Side-chain changes in a minibinder against a bacterial DUF6869 protein

The target was a bacterial DUF6869 domain-containing protein.

Target sequence: MSERSTEIEAWAMAYIELYESGAPVNEKHALWWAAEQFMLPEDEAAAEKSWETILAIVARNPSGTVLSVLAAGPLEDLIHYFGPLFVSRIEQQARSDQTFRDLLGGVWESGQPDIWKRVAASRGPIW

Starting binder sequence: MTKEEIEEEIEKEVEEELEKELEKRLKFIANHFRSQGSGEETERKIEHALEAVLAYLRNALRKLFRRLRQ

Backbone model:
């Protein structure tokens, strides 16, 4: 397992624990860095890591709470700020991964209209 | 008004708009969980999900304001 893959899995585990722990979710939480690292990706390299981590989180079958925040925050941000970079991968993932397809139902319309049209065509039931 | 007072007023207006958008988002999430079941456990799941979404979005907004001031 590469250093990047180890980093992605650690991030995914921390994110899930942060939101499933029952503790207050704020800057005082020891795992707060996992939420903050998703917020406002600065460039395409950060967005690529965010994409990989979103997939790692989904693959761990987390609770509906985690999926709710994942949809409303990190995934929607990628679509909004980096839609052209990810739209084809979103379409492909939704065809092969029912959890991911369902997750798209929680994402609000955002980003470039033509990109959003493709994302919306890929999703399952709207939440 | 001072520059600081103007920035605070803008931040308050943005926070108010965020609260309106959050209300719509909370309906989305609540609808999802209620479609899967009803009862006390379902309402607890809704509460936890809403708290998690609020925490994320509120703190993302604070991060955005910090970037804009720089």
């Amino acid at each position: 397992m590469s250093e990047r893959s180890t980093e992605i899995e650690a991030w995914a585990m921390a994110y899930i624990e942060l939101y499933e722990s029952g503790a207050p979710v704020n800057e005082k939480h020891a795992l707060w860095w996992a939420a903050e690292q998703f917020m406002l990706p600065e460039d395409e390299a950060a967005a690529e890591k965010s994409w990989e981590t979103i997939l790692a989180i989904v693959a761990r079958n987390p609770s509906g709470t985690v999926l709710s925040v994942l949809a409303a925050g990190p995934l929607e941000d990628l679509i909004h700020y980096f839609g052209p970079l990810f739209v084809s991968r979103i379409e492909q993932q939704a065809r092969s991964d029912q959890t991911f397809r369902d997750l798209l139902g929680g994402v609000w319309e955002s980003g470039q209209p033509d990109i959003w049209k493709r994302v919306a065509a890929s999703r399952g039931p709207i939440w | 008004m001072t520059k600081e007072e103007i920035e605070e007023e803008i931040e308050k207006e943005v926070e108010e708009e965020l609260e309106k958008e959050l209300e719509k988002r909370l309906k989305f999430i609540a609808n999802h969980f209620r479609s899967q079941g009803s009862g006390e456990e379902t309402e607890r799941k809704i509460e936890h999900a809403l708290e998690a979404v609020l925490a994320y979005l509120r703190n993302a907004l604070r991060k955005l304001f910090r970037r804009l001031r720089q």

All structures and binding outcomes described here were computed predictions, not measurements.

1. Asn59Trp was predicted to weaken binding greatly relative to the starting binder, which served as the first reference. On the binder's second helix, Asn59 had rested against target Trp32 and Met39. The variant could not be placed reliably on the target, perhaps because the bulky indole did not fit there.

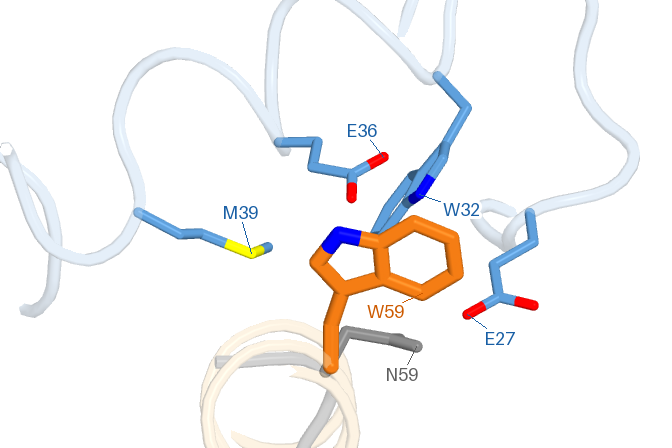
Asn59Trp overlaid on the reference pose, with the old side chain gray, the new one orange and target Glu27, Trp32, Glu36 and Met39 blue. Dashes in these pictures mark polar contacts in a single prediction; a bond that most other predictions lack is treated as absent in the text.

2. Arg25Tyr + Lys63Arg was predicted to destabilize the complex severely, leaving its arrangement uncertain. Arg25, on the first helix, had formed a salt bridge with target Glu76, which neutral tyrosine could not replace. Lys63, on the second, had hydrogen-bonded to the target backbone at Glu36 and Met39. Either change could have been responsible.

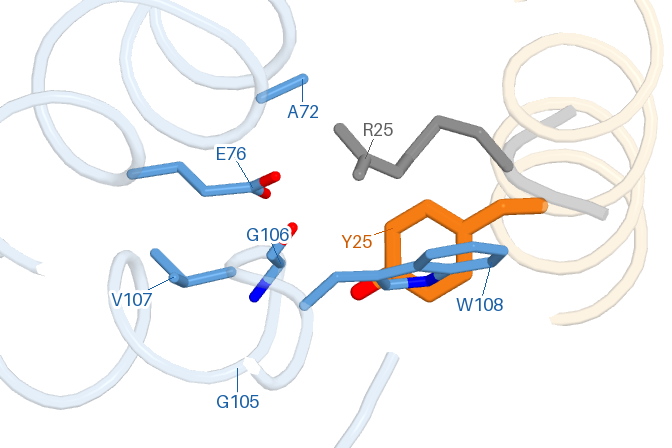
Arg25Tyr overlaid on the reference pose near target Ala72, Glu76 and Trp108.

3. With Tyr56Arg + Asn59Tyr, predicted binding weakened sharply. Tyr56 had sat among target Ala35, Phe38, Met39, Val69, Gly73 and Pro74. No dependable pose emerged, but this nonpolar pocket probably suited a charge poorly, and the larger residue at binder position 59 may have added crowding.

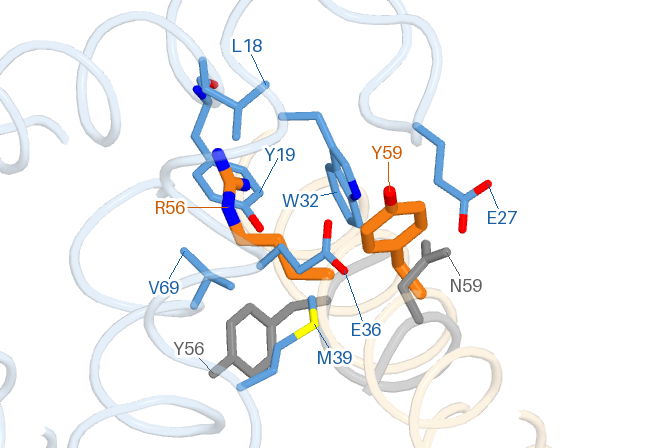
Tyr56Arg + Asn59Tyr overlaid on the reference pose near target Tyr19, Trp32, Met39 and Val69.

4. Ile29His + Asn31Lys was predicted to destabilize the complex greatly. On the first helix, Ile29 had touched target Ser68, and Asn31 had hydrogen-bonded to the backbone of target Trp127. The polar ring and long charged chain may have disrupted these contacts, though the variant's placement was too uncertain to tell.

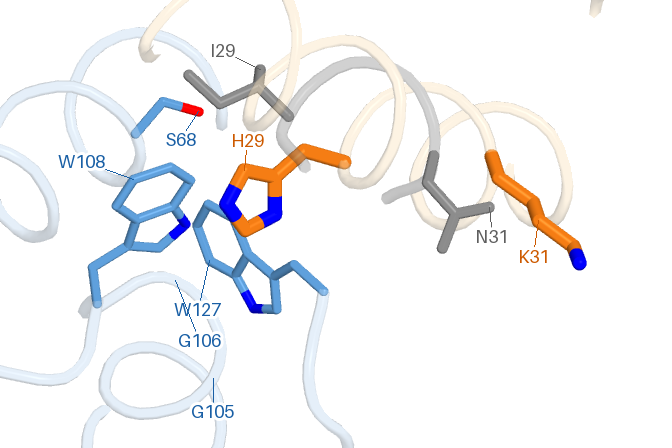
Ile29His + Asn31Lys overlaid on the reference pose near target Ser68 and Trp127.

5. Tyr56Trp was predicted to weaken binding severely, and gave no trustworthy pose. Aromatic character alone was therefore not enough. The target pocket around Phe38, Met39 and Pro74 probably matched the shape of tyrosine better than the wider double ring.

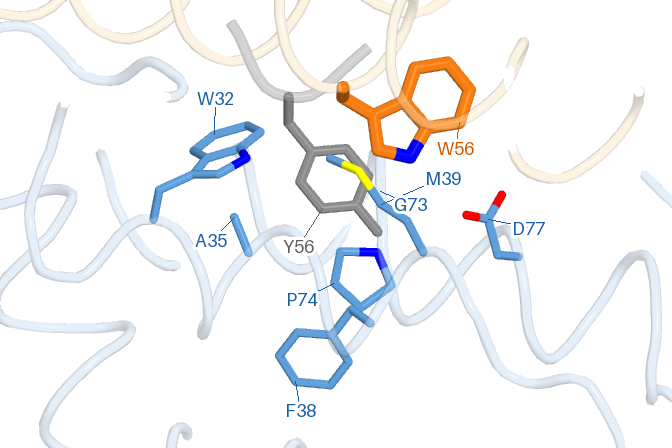
Tyr56Trp with target Ala35, Phe38, Met39, Gly73 and Pro74.

6. Phe33Met was predicted to strengthen binding, and this design became the reference. Phe33, on the first helix, had lain against target Gly64, whereas methionine only grazed Gly64 and Ser68. Binder Ile29 and Val53 also lost contact with target Ser68 and Ala72, respectively. A flexible side chain may have been easier to accommodate, but the contacts did not explain the gain.

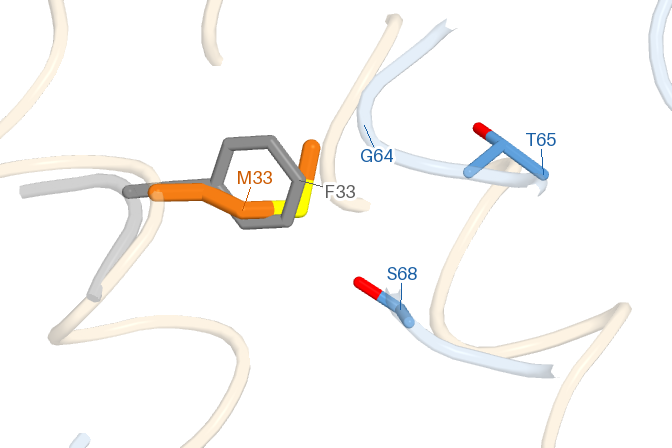
Phe33Met with target Gly64, Thr65 and Ser68.

7. Ile29Leu + Ala49Leu + Lys63Gly greatly destabilized the predicted complex, which had no well-defined arrangement. In the reference, Ile29 had touched target Trp127, and Ala49 target Thr65. Glycine removed the lysine side chain that had hydrogen-bonded to the target backbone, and it also tends to loosen helices, although either leucine could have contributed.

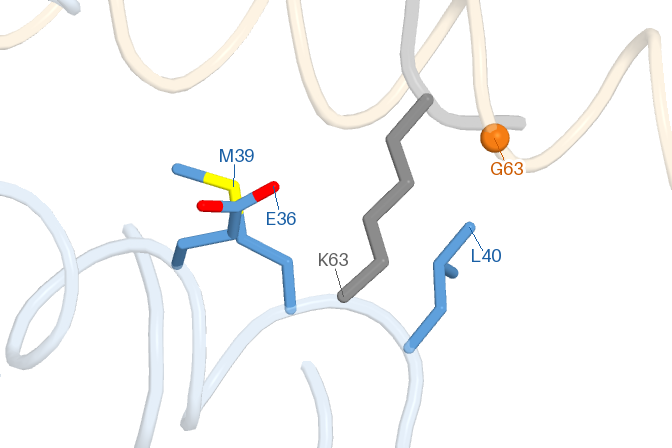
Lys63Gly with target Glu36, Met39 and Leu40.

8. Glu21Trp was predicted to weaken binding. The first-helix glutamate had only brushed target Trp108, while tryptophan settled against it, and binder Phe28 gained contact with target Ile126. These added contacts did not account for the result: more packing did not guarantee a better prediction.

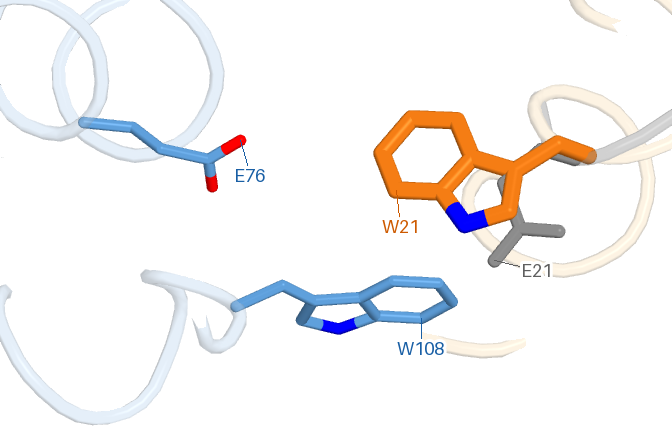
Glu21Trp with target Glu76 and Trp108.

9. Glu17Ile + His32Phe was predicted to stabilize the complex greatly, and both changes joined Met33 in the reference. His32 had contacted target Trp127, while phenylalanine also reached Gly64 and Leu67. Binder Phe28 gained contacts with target Gly106 and Ile126, and Asn31 regained its backbone hydrogen bond, although Arg25 lost some contacts. Better nonpolar packing by Phe32 was a plausible cause, since position 17 made no lasting target contact, but neither change was tested alone.

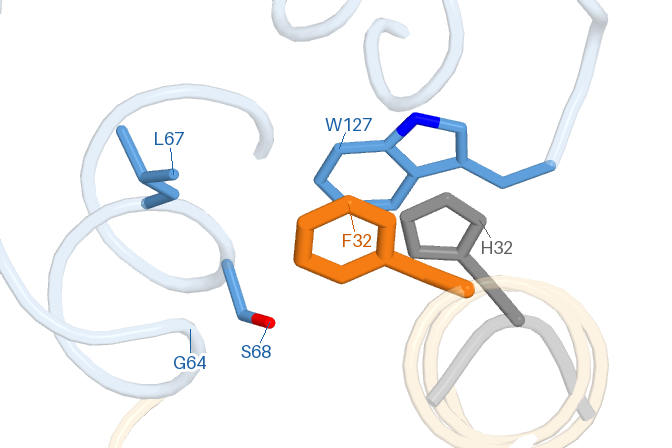
His32Phe with target Gly64, Leu67, Ser68 and Trp127.

10. For Ala52Glu, the prediction was much weaker binding, without a reliable pose. Ala52, on the second helix, had fitted against target Tyr19. Glutamate probably brought too much bulk, or a poorly solvated charge, into a space suited to a methyl group.

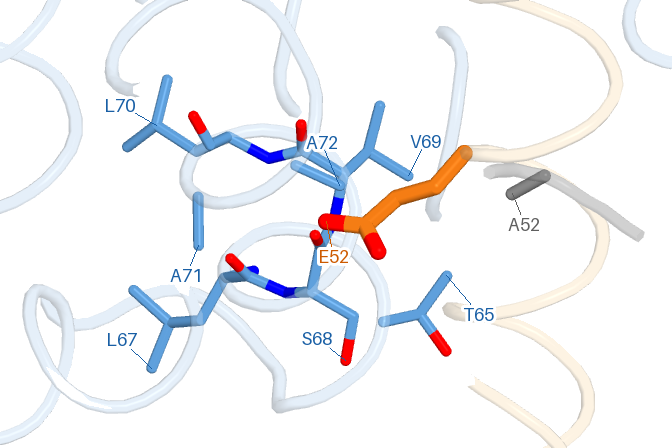
Ala52Glu overlaid on the reference pose near target Thr65, Ser68, Val69 and Ala72.

11. Arg25Ala + Ala60Ile was predicted to destabilize the complex markedly, and the binder sat differently on the target. Position 25 lost its salt bridge to target Glu76, while position 60 exchanged contact with target Met39 for Leu40. Losing the charged anchor may have let the binder shift, though the two effects could not be separated.

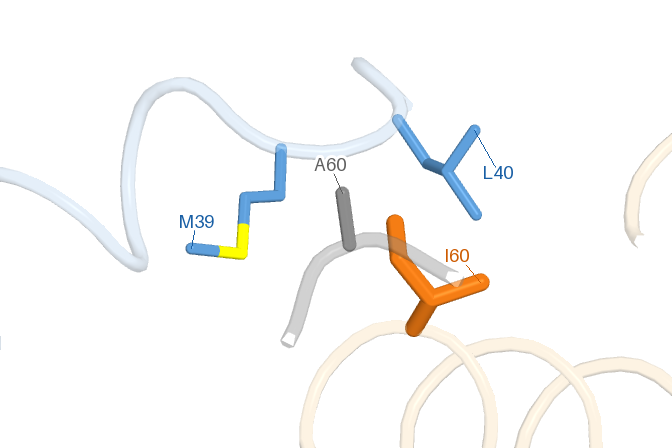
Ala60Ile with target Met39 and Leu40.

12. Leu26Arg + Arg34Tyr + His48Asn was predicted to strengthen binding, and all three changes entered the reference. None of the new side chains consistently met the target, and His48 had only skimmed target Thr65. Binder Glu21 and Arg25 gained contact with target Trp108, while Arg67 lost its hydrogen bond to the backbone of target Leu40. The benefit appeared indirect and could not be assigned to one change.

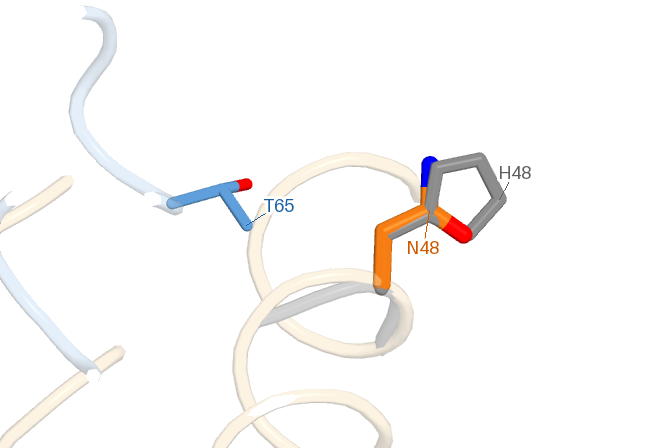
His48Asn with target Thr65.

13. Lys24Phe + Ala49Gln weakened predicted binding greatly. Phenylalanine kept the lysine's contact with target Trp108, and glutamine added hydrogen bonds to target Ser68 and the Thr65 backbone. Despite further new hydrogen bonds elsewhere, binder Met33, Val53 and Tyr56 lost contact with target Gly64, Ser68 and Val69, respectively. The longer residue at position 49 may have wedged the binder away from this target helix.

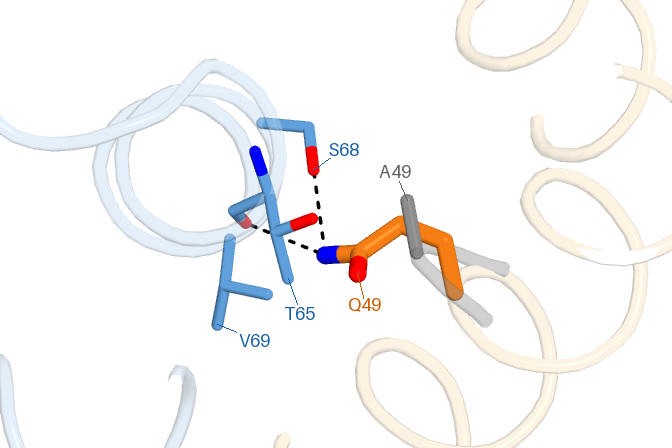
Ala49Gln with target Thr65, Ser68 and Val69.

14. Arg25Leu + Phe28Ile + Asn31Asp was predicted to destabilize the complex severely, with no credible placement of the binder. Together, the changes removed the charge paired with target Glu76, the ring lying against target Gly106, Trp108, Ile126 and Trp127, and the amide bonded to the Trp127 backbone. Any of these losses could have mattered.

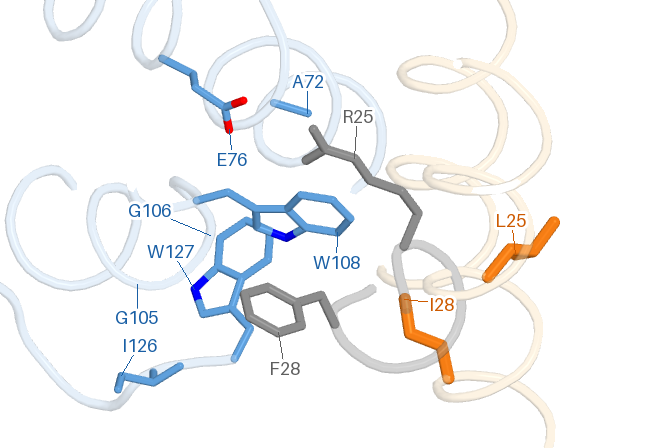
Arg25Leu + Phe28Ile overlaid on the reference pose near target Glu76, Trp108, Ile126 and Trp127.

15. Ala60Tyr left predicted binding about the same and was not kept. Tyrosine retained the alanine's contact with target Met39, reached Leu40 and Asp77, and hydrogen-bonded to Tyr81. Meanwhile, binder Lys63 lost its packing and hydrogen bond with target Met39, which may have offset the gains.

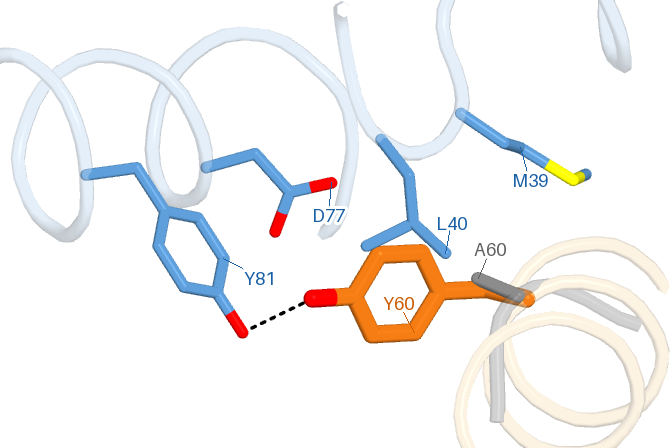
Ala60Tyr with target Met39, Leu40, Asp77 and Tyr81.

16. Lys24Arg made little difference to predicted stability, so the reference stood. Both side chains lay against target Trp108, consistent with one long, positively charged residue substituting for another beside an aromatic ring.

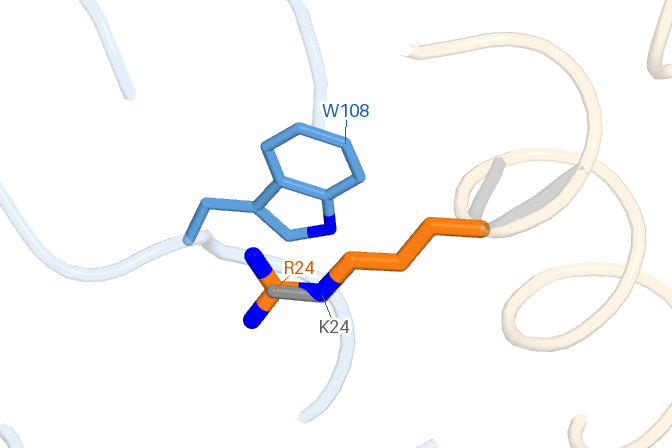
Lys24Arg with target Trp108.

17. Ala55Tyr + Ala60Val + Lys63Val was predicted to leave binding essentially unchanged and was not carried forward. Ala55 had lightly touched target Val25 and Trp32, whereas tyrosine lay against Asn26 and Trp32 and hydrogen-bonded to the Glu27 backbone. Val60 added contact with target Leu40, but Val63 lost target Met39, and binder Tyr56 lost target Phe38. Gains and losses along the second helix may have cancelled.

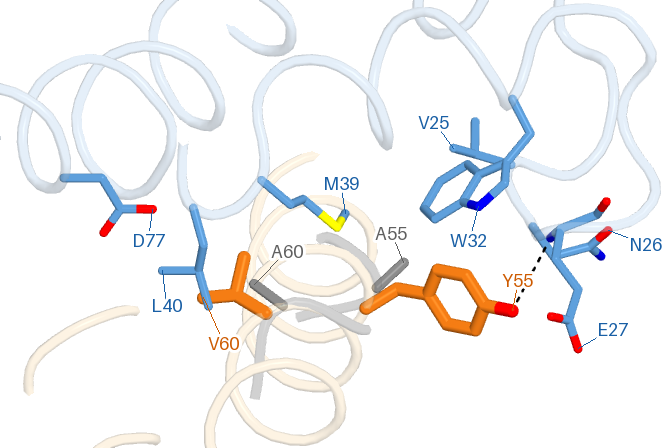
Ala55Tyr + Ala60Val with target Asn26, Glu27, Trp32, Met39 and Leu40.

18. Lys24Gln + Tyr56Met + Asn59Glu was predicted to weaken binding greatly, and the pose became uncertain. The design removed the ring from the pocket around target Phe38, took a positive charge from beside target Trp108, and put a negative one where Asn59 had met target Trp32 and Met39. The outcome echoed the earlier Tyr56 replacements without isolating that change.

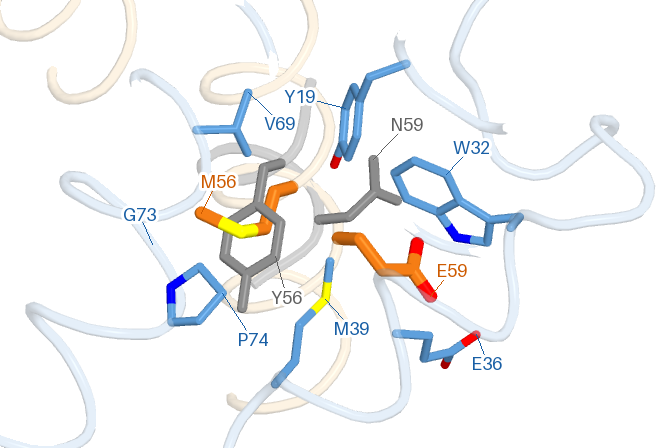
Tyr56Met + Asn59Glu overlaid on the reference pose near target Trp32, Met39, Val69 and Pro74.

Design 12 was the best overall and was predicted to bind much more strongly than the starting binder, through a confidently modelled interface. It carried Glu17Ile + Leu26Arg + His32Phe + Phe33Met + Arg34Tyr + His48Asn.

Final binder sequence: MTKEEIEEEIEKEVEEILEKELEKRRKFIANFMYSQGSGEETERKIENALEAVLAYLRNALRKLFRRLRQ

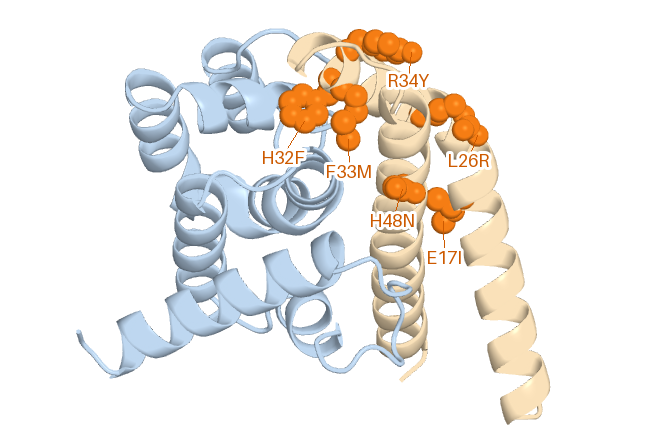
The final complex, with the target pale blue, the binder pale orange and side chains that differ from the start as orange spheres.

On the binder's first helix, the predictions favored aromatic Phe28 and Phe32 against the target surface formed by Leu67, Trp108, Ile126 and Trp127. Beside them, positively charged Arg25 paired with target Glu76, and the Asn31 amide bonded to the target backbone. Support for these four residues came from combined changes, whereas the preference for methionine over phenylalanine at position 33 was tested alone. Lysine and arginine served about equally at position 24.

On the second helix, the predictions favored Tyr56 in the target's nonpolar pocket, small Ala52 against target Tyr19, compact Asn59 beside target Trp32, and probably alanine at position 49. Binder Val53 and Leu64 supplied nonpolar packing, while Lys63 bonded to the target backbone and Arg67 paired with target Glu42. Position 60 accepted a larger residue without benefit, as did position 55 in one combination. The changes to avoid were replacing Tyr56, adding bulk or charge at positions 52 and 59, and gaining new contacts at the expense of existing packing.